Engineer: The target is an HTH LytTR-type domain-containing protein from Runella, with this sequence: MNPQLFISADLGHQHLFSFDLESIVRLEGVRNYTRFIPAKGQPVITCRSLGLYLEQLPQQFVRVHKSYVINSRYILGINPHSHSILMTDGTSIPISRRKRTTIMRLLGKSRLKSTT

The starting design is an 83-residue minibinder: IERLFRNVEVAANKLYNAVTGEPMESRAMVEKRMKDLVSAFETLEKKVKGDKKLSKKYGKDLKELRDFMEDVVETAQEALAAQ

In silico complex, binder last:
């Protein structure tokens, strides 16, 4: 395994699992836990908050809503009428109103930097 | 002690997948998975609370895991009620 490509849930107890970050489409925060949505297979839930994982994730993971972090690699498009992001798994993810300008700038900057 | 934490998280995932999968698992299986999750947590709780050193080191983690377990159980109960 390549540990550089895996997220750890280690905060004082053993790692429940390791994910290949390339396989994760998005993360969802629900109350006190986080749902990991892989490109293939079943979602996995962990007992840590979404904010904790953001500190560990590379820049391709973008928080677009208080409850949603997306992997920009899996974006199919952005719907300007609904202010949402269409993901490759068929899910539309809303962009919080306060973050729309910042998110569009970040996603554009990320796409411009994707070759480096 | 880490194995006991893992057992709770594994049991929680089994229950969550049992009620969010298509098709949902049978009522009997979902109820079994709820009991397994609660039992796994109770085993961990007894161990942590029965040892001062473990209580000091893992008390916050135990509380967070309890809240997590309760959220997953509530989700499963709501799914059963919607049947």
């Amino acid at each position: 395994m390549n540990p550089q490509l895996f997220i750890s849930a280690d905060l004082g107890h053993q790692h429940l699992f390791s994910f290949d970050l390339e396989s994760i489409v998005r993360l969802e925060g629900v109350r006190n836990y986080t749902r990991f949505i892989p490109a293939k297979g079943q979602p996995v839930i962990t007992c840590r908050s979404l904010g904790l994982y953001l500190e560990q994730l590379p820049q391709q993971f973008v928080r677009v809503h208080k409850s949603y972090v997306i992997n920009s690699r899996y974006i199919l498009g952005i719907n300007p009428h609904s202010h949402s992001i269409l993901m490759t798994d068929g899910t539309s993810i809303p962009i919080s109103r306060r973050k729309r300008t910042t998110i569009m700038r970040l996603l554009g900057k990320s796409r411009l930097k994707s070759t480096t | 002690i880490e194995r006991l934490f893992r057992n709770v998280e594994v049991a929680a995932n089994k229950l969550y997948n049992a009620v969010t999968g298509e098709p949902m698992e049978s009522r009997a299986m979902v109820e079994k998975r709820m009991k397994d999750l609660v039992s796994a947590f109770e085993t961990l709780e007894k161990k942590v609370k029965g040892d001062k050193k473990l209580s000091k080191k893992y008390g916050k983690d135990l509380k967070e895991l309890r809240d997590f377990m309760e959220d997953v159980v509530e989700t499963a109960q709501e799914a059963l009620a919607a049947q």

How does it sit?

Analyst: Every structure and outcome here is computed, with no binding measurements behind it. In the binder's first helix, Glu2 and Phe5 lie against target His13, Asn13 hydrogen-bonds to the backbone of target Ile45, and Tyr16 meets target Arg35 and Ile45. In its third helix, Phe68 rests on target Tyr33, Ile45, Thr46 and Cys47. Binder Asp61 and Glu64 form salt bridges with target Arg48, as binder Asp71 and Glu74 do with target Arg31.

Engineer: What if we mutate the binder's glutamate 2 to leucine and leucine 65 to tyrosine?

Analyst: The modelled interface improves, making this candidate the parent for further mutations. Position 2 moves from target His13 to Leu11, a natural hydrophobic partner, while position 65 stays against target Cys47. Binder Asn17 and Asp71 also gain hydrogen bonds. Either mutation could be responsible.

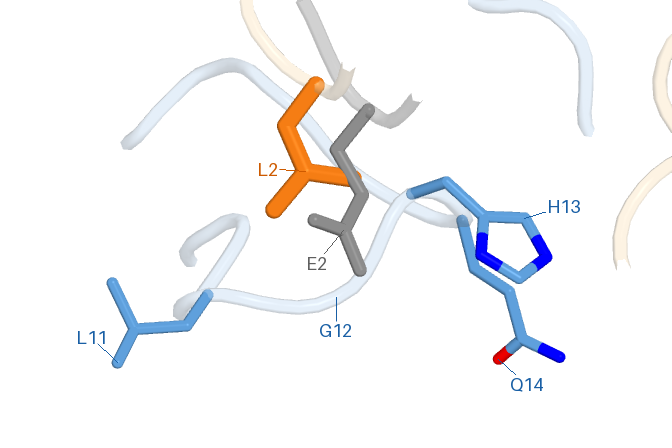
Glutamate 2 to leucine near target Leu11 and His13, with the old side chain gray, the new one orange and target residues blue. Each close-up shows one of several predicted models, with close polar atoms joined by dashes; the text goes by what most predictions agree on, which may be fewer bonds.

Engineer: And aspartate 61 to asparagine with phenylalanine 68 to glutamate?

Analyst: Predicted binding is far weaker, and the binder cannot be placed reliably. Asp61 paired with target Arg48, and Phe68 covered the largely nonpolar patch around target Ile45. Burying a carboxylate there is probably costly, though the lost salt bridge may contribute.

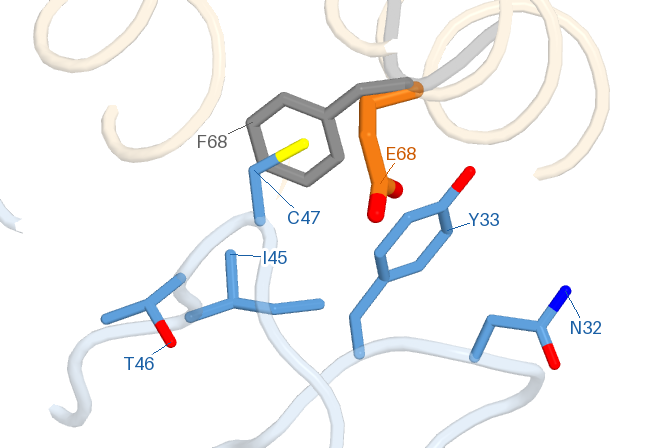
Phenylalanine 68 to glutamate, overlaid on the parent's pose, near target Tyr33, Ile45 and Cys47.

Engineer: What about phenylalanine 5 to isoleucine with phenylalanine 68 to tryptophan?

Analyst: That is predicted to impair binding. Position 5 stays marginal, grazing target His13 instead of Leu16. Trp68 reaches the same residues as phenylalanine, but binder Asp71 stops packing against target Arg31. The larger ring may disturb its neighbours.

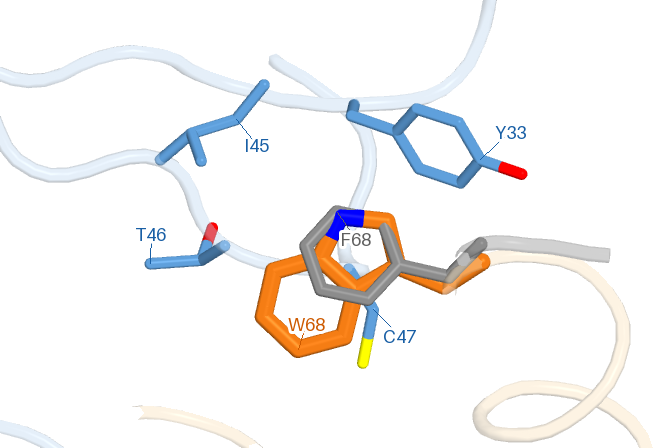
Phenylalanine 68 to tryptophan beside target Tyr33, Ile45, Thr46 and Cys47.

Engineer: Suppose phenylalanine 68 to tryptophan comes with arginine 6 to methionine.

Analyst: The candidate is inferior to the parent by the score. Arg6 hydrogen-bonded to the backbone of target Leu16, whereas Met6 lies against target Phe6. Trp68 keeps its patch, but binder Asp71 again loses its packing on target Arg31, and binder Asn17 loses its hydrogen bond.

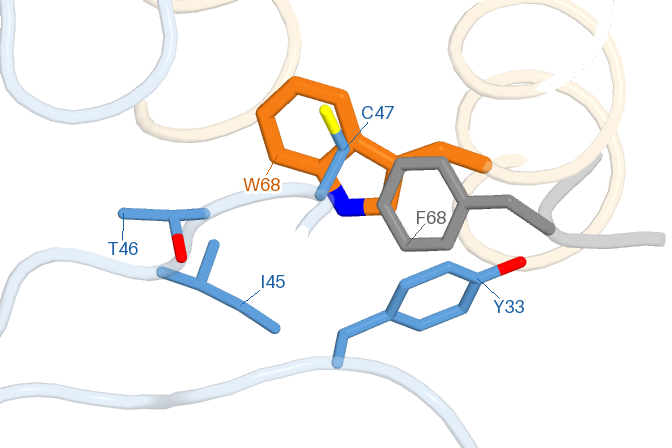
Phenylalanine 68 to tryptophan, with target Tyr33 and Ile45 through Cys47.

Engineer: How do glutamate 9 to methionine and tyrosine 16 to isoleucine fare?

Analyst: The modelled interface deteriorates. Position 9 trades target Phe17 for Thr46 and Cys47, while the shorter Ile16 keeps target Ile45 but loses Arg35. Binder Tyr65 gains a hydrogen bond to target Asp10, yet the binder's Asn17 hydrogen bond and Glu74 salt bridge disappear. The losses seem to outweigh the gains.

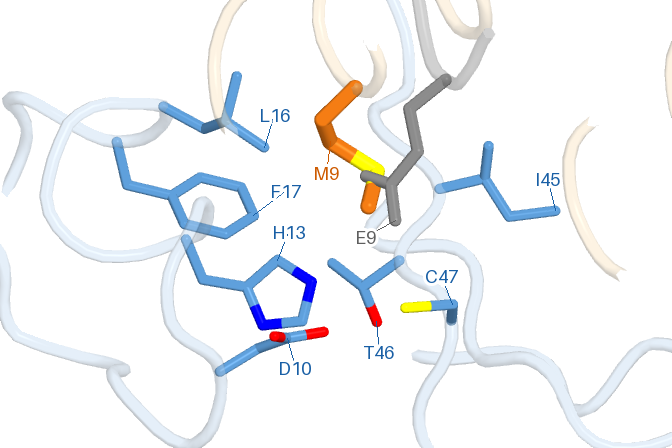
Glutamate 9 to methionine among target Phe17, Thr46 and Cys47.

Engineer: Phenylalanine 5 to methionine with aspartate 71 to tryptophan?

Analyst: Predicted binding is about the same, so the parent stays. Met5 loses an already faint contact. Trp71 gives up a salt bridge to target Arg31 and a hydrogen bond to target Tyr33, and spreads over both residues plus target Val30 and Ile45. That packing may offset the polar losses, which extend to binder Asn17 and Glu74.

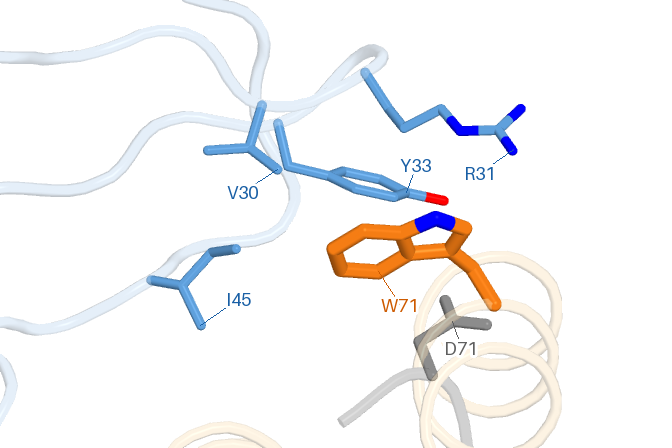
Aspartate 71 to tryptophan near target Val30, Arg31, Tyr33 and Ile45.

Engineer: What happens with leucine 2 to serine and phenylalanine 68 to tryptophan?

Analyst: They are predicted to diminish binding. Ser2 exchanges packing on target Leu11 for a hydrogen bond to target Gln14. Trp68 keeps the usual partners, and binder Asp71 loses the same packing as before. That recurrence points to tryptophan, without isolating it.

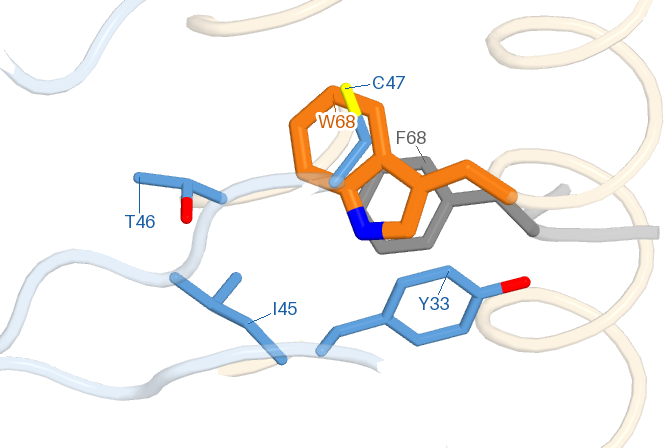
Phenylalanine 68 to tryptophan at target Tyr33, Ile45, Thr46 and Cys47.

Engineer: And aspartate 71 to phenylalanine alone?

Analyst: Predicted binding is stronger, and this becomes the parent. The ring forfeits aspartate's salt bridge and hydrogen bond but lies against target Val30, Arg31 and Tyr33. Valine, tyrosine and arginine's aliphatic stem plausibly suit a nonpolar partner. The pose also shifts, so the benefit may not be entirely local.

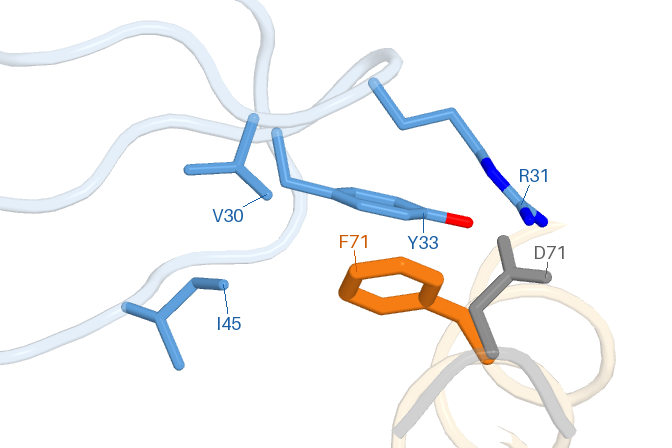
Aspartate 71 to phenylalanine beside target Val30, Arg31 and Tyr33.

Engineer: What does glutamate 64 to aspartate do?

Analyst: It leaves the modelled interface about as good, and is not kept. The shorter side chain loses its salt bridge and only brushes target Arg48 and Cys47, suggesting that this bridge contributes little.

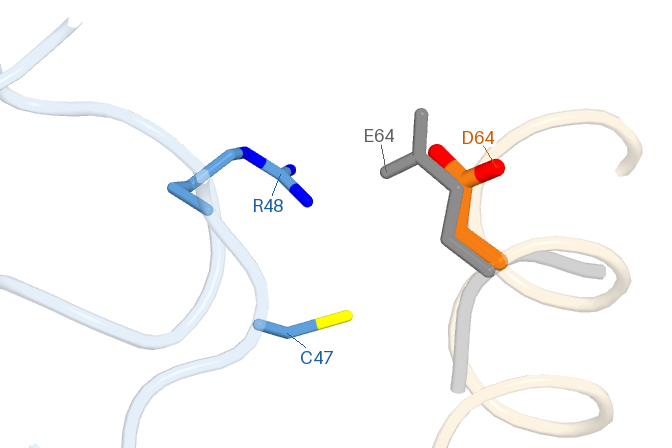
Glutamate 64 to aspartate near target Cys47 and Arg48.

Engineer: How about leucine 2 to phenylalanine with asparagine 13 to serine?

Analyst: The pair is predicted to boost binding, and both carry forward. Phe2 settles against target Leu11, which leucine only grazed in the parent. Ser13 loses contact with target Val44 but keeps the hydrogen bond to the backbone of target Ile45. Binder Glu9 gains target Thr46 and a hydrogen bond to the backbone of target Cys47, while binder Tyr16 reaches target Val30. Serine may let the helix sit closer, but the credit cannot be divided.

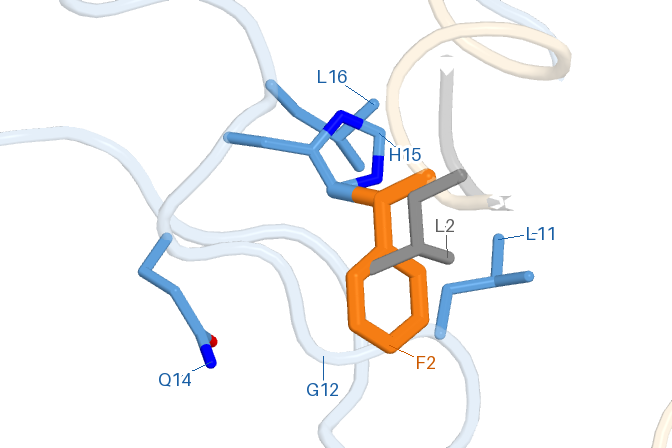
Leucine 2 to phenylalanine near target Leu11, Gln14 and Leu16.

Engineer: Arginine 6 to asparagine with phenylalanine 68 to arginine?

Analyst: This is far inferior by the score, with no trustworthy pose. Arg6 merely skimmed target His15, whereas Phe68 covered its patch and made a backbone hydrogen bond to target Tyr33. Replacing that ring with a charge is the likelier cause.

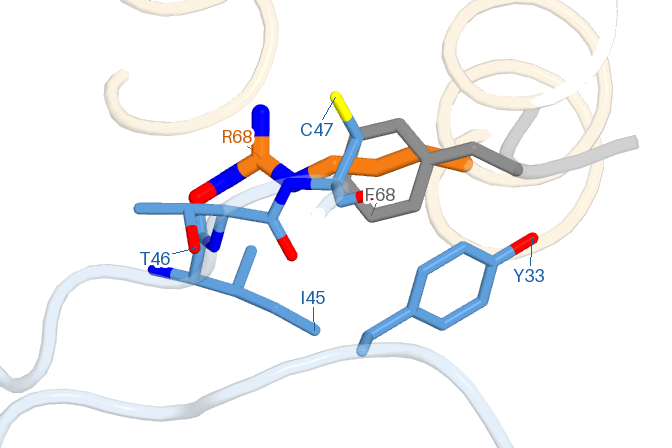
Phenylalanine 68 to arginine, with target Tyr33, Ile45, Thr46 and Cys47.

Engineer: What of arginine 6 to lysine and aspartate 61 to serine?

Analyst: Predicted binding hardly moves, and the parent stands. Lys6 has no lasting partner. Position 61 gives up target Leu11 and the bridge to target Arg48 for a hydrogen bond to target Asp10, which also lies near the like-charged binder Glu64. These changes may cancel, or each may be small.

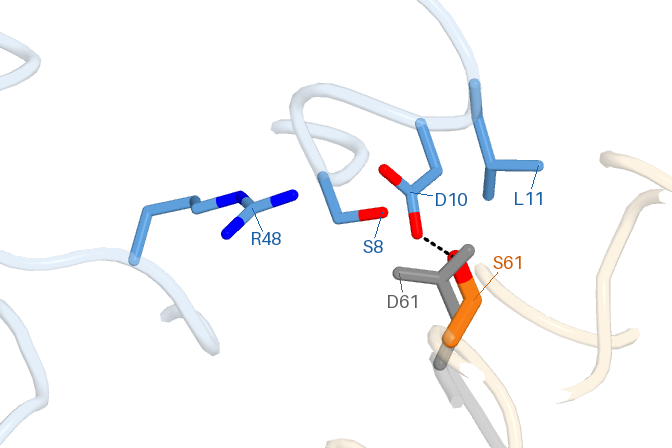
Aspartate 61 to serine near target Asp10, Leu11 and Arg48.

Engineer: And phenylalanine 2 to glutamine with tyrosine 58 to glutamate?

Analyst: The candidate is roughly level by the score and is not adopted. Both rings lay against target Leu11, and neither replacement holds a contact. Binder Phe5 and Asp61 lose that leucine too, so packing there appears dispensable.

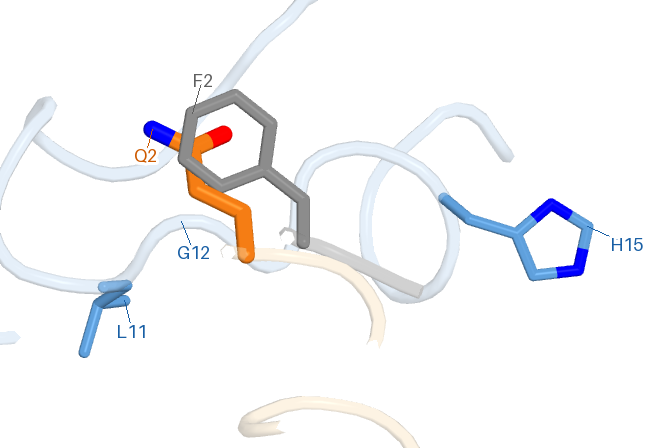
Phenylalanine 2 to glutamine beside target Leu11, Gly12 and His15.

Engineer: What does asparagine 17 to methionine give?

Analyst: Weaker predicted binding. Asn17 touched target Pro43 and hydrogen-bonded to its backbone. Methionine's side chain cannot donate that bond and rests on target Gln42 instead. Binder Phe5 gains target Leu16, apparently without compensating.

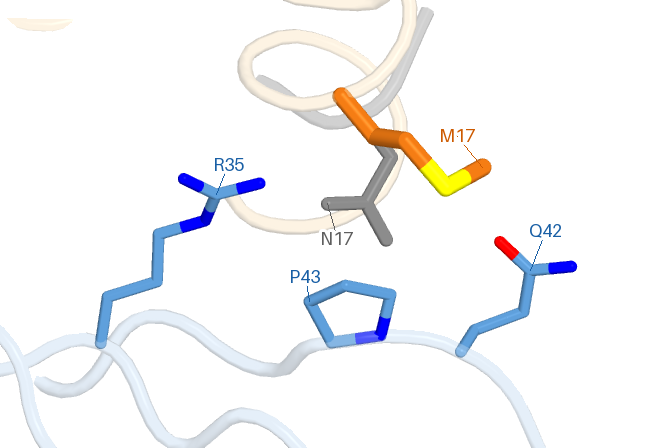
Asparagine 17 to methionine near target Arg35, Gln42 and Pro43.

Engineer: Threonine 20 to glutamine with aspartate 61 to arginine?

Analyst: Predicted binding is essentially unchanged, so neither is kept. Gln20 loses threonine's hydrogen bond to target Arg35, and Arg61 puts a like charge beside target Arg48 in place of a salt bridge. Both look unfavorable, so the contacts do not explain this tolerance.

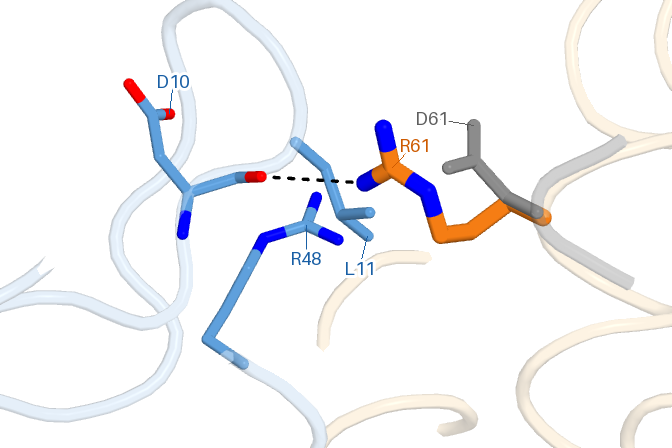
Aspartate 61 to arginine beside target Asp10, Leu11 and Arg48.

Engineer: How about glutamate 64 to methionine with phenylalanine 68 to tryptophan?

Analyst: The modelled interface deteriorates. Met64 replaces a salt bridge with packing against target Cys47 and Arg48. Trp68 still covers the patch but loses the backbone hydrogen bond to target Tyr33, and binder Glu9 loses its hold on target Thr46 and Cys47. Excess bulk at 68 is again plausible.

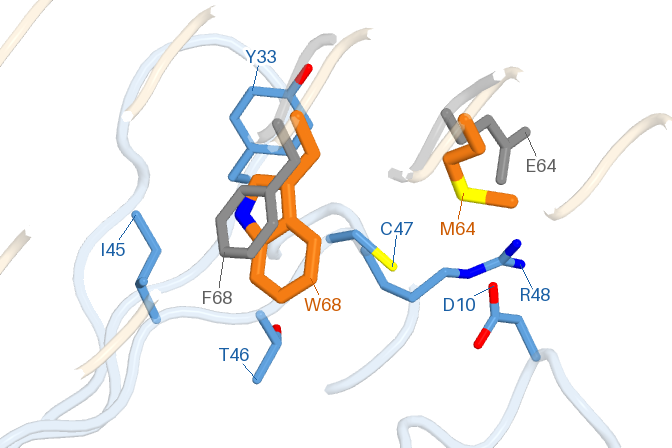
Phenylalanine 68 to tryptophan and glutamate 64 to methionine near target Tyr33, Cys47 and Arg48.

Engineer: Which design comes out best overall?

Analyst: The parent carrying Phe2, Ser13, Tyr65 and Phe71. It is far superior to the start by the score, and its interface is confidently predicted. Its sequence is: IFRLFRNVEVAASKLYNAVTGEPMESRAMVEKRMKDLVSAFETLEKKVKGDKKLSKKYGKDLKEYRDFMEFVVETAQEALAAQ

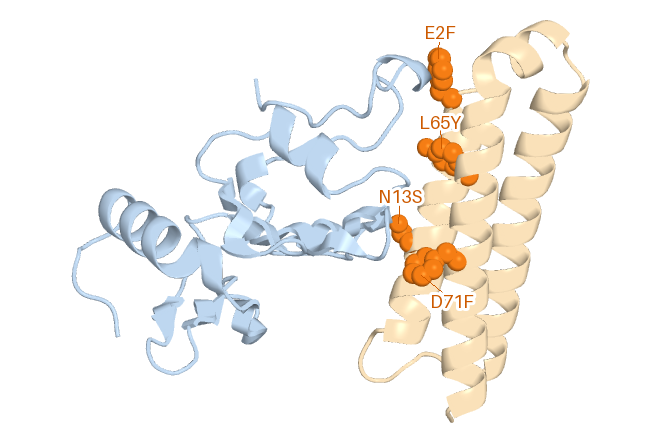
The whole final complex, with the target pale blue, the binder pale orange and side chains that differ from the start as orange spheres.

Engineer: So what does this target want from a binder?

Analyst: The predictions favor phenylalanines at binder positions 68 and 71, covering the surface around target Val30, Tyr33 and Ile45. They also favor small polar side chains, Ser13 and Asn17, that hydrogen-bond to the target's backbone. Tyrosines at 16 and 65 fit well, although their evidence, like that for Ser13, comes from paired mutations. Binder positions 2, 58, 61 and 64 look tolerant, so packing on target Leu11 and individual bridges to target Arg48 seem secondary. The predictions argue against methionine at 17, probably tryptophan at 68, and above all a charge of either sign at 68.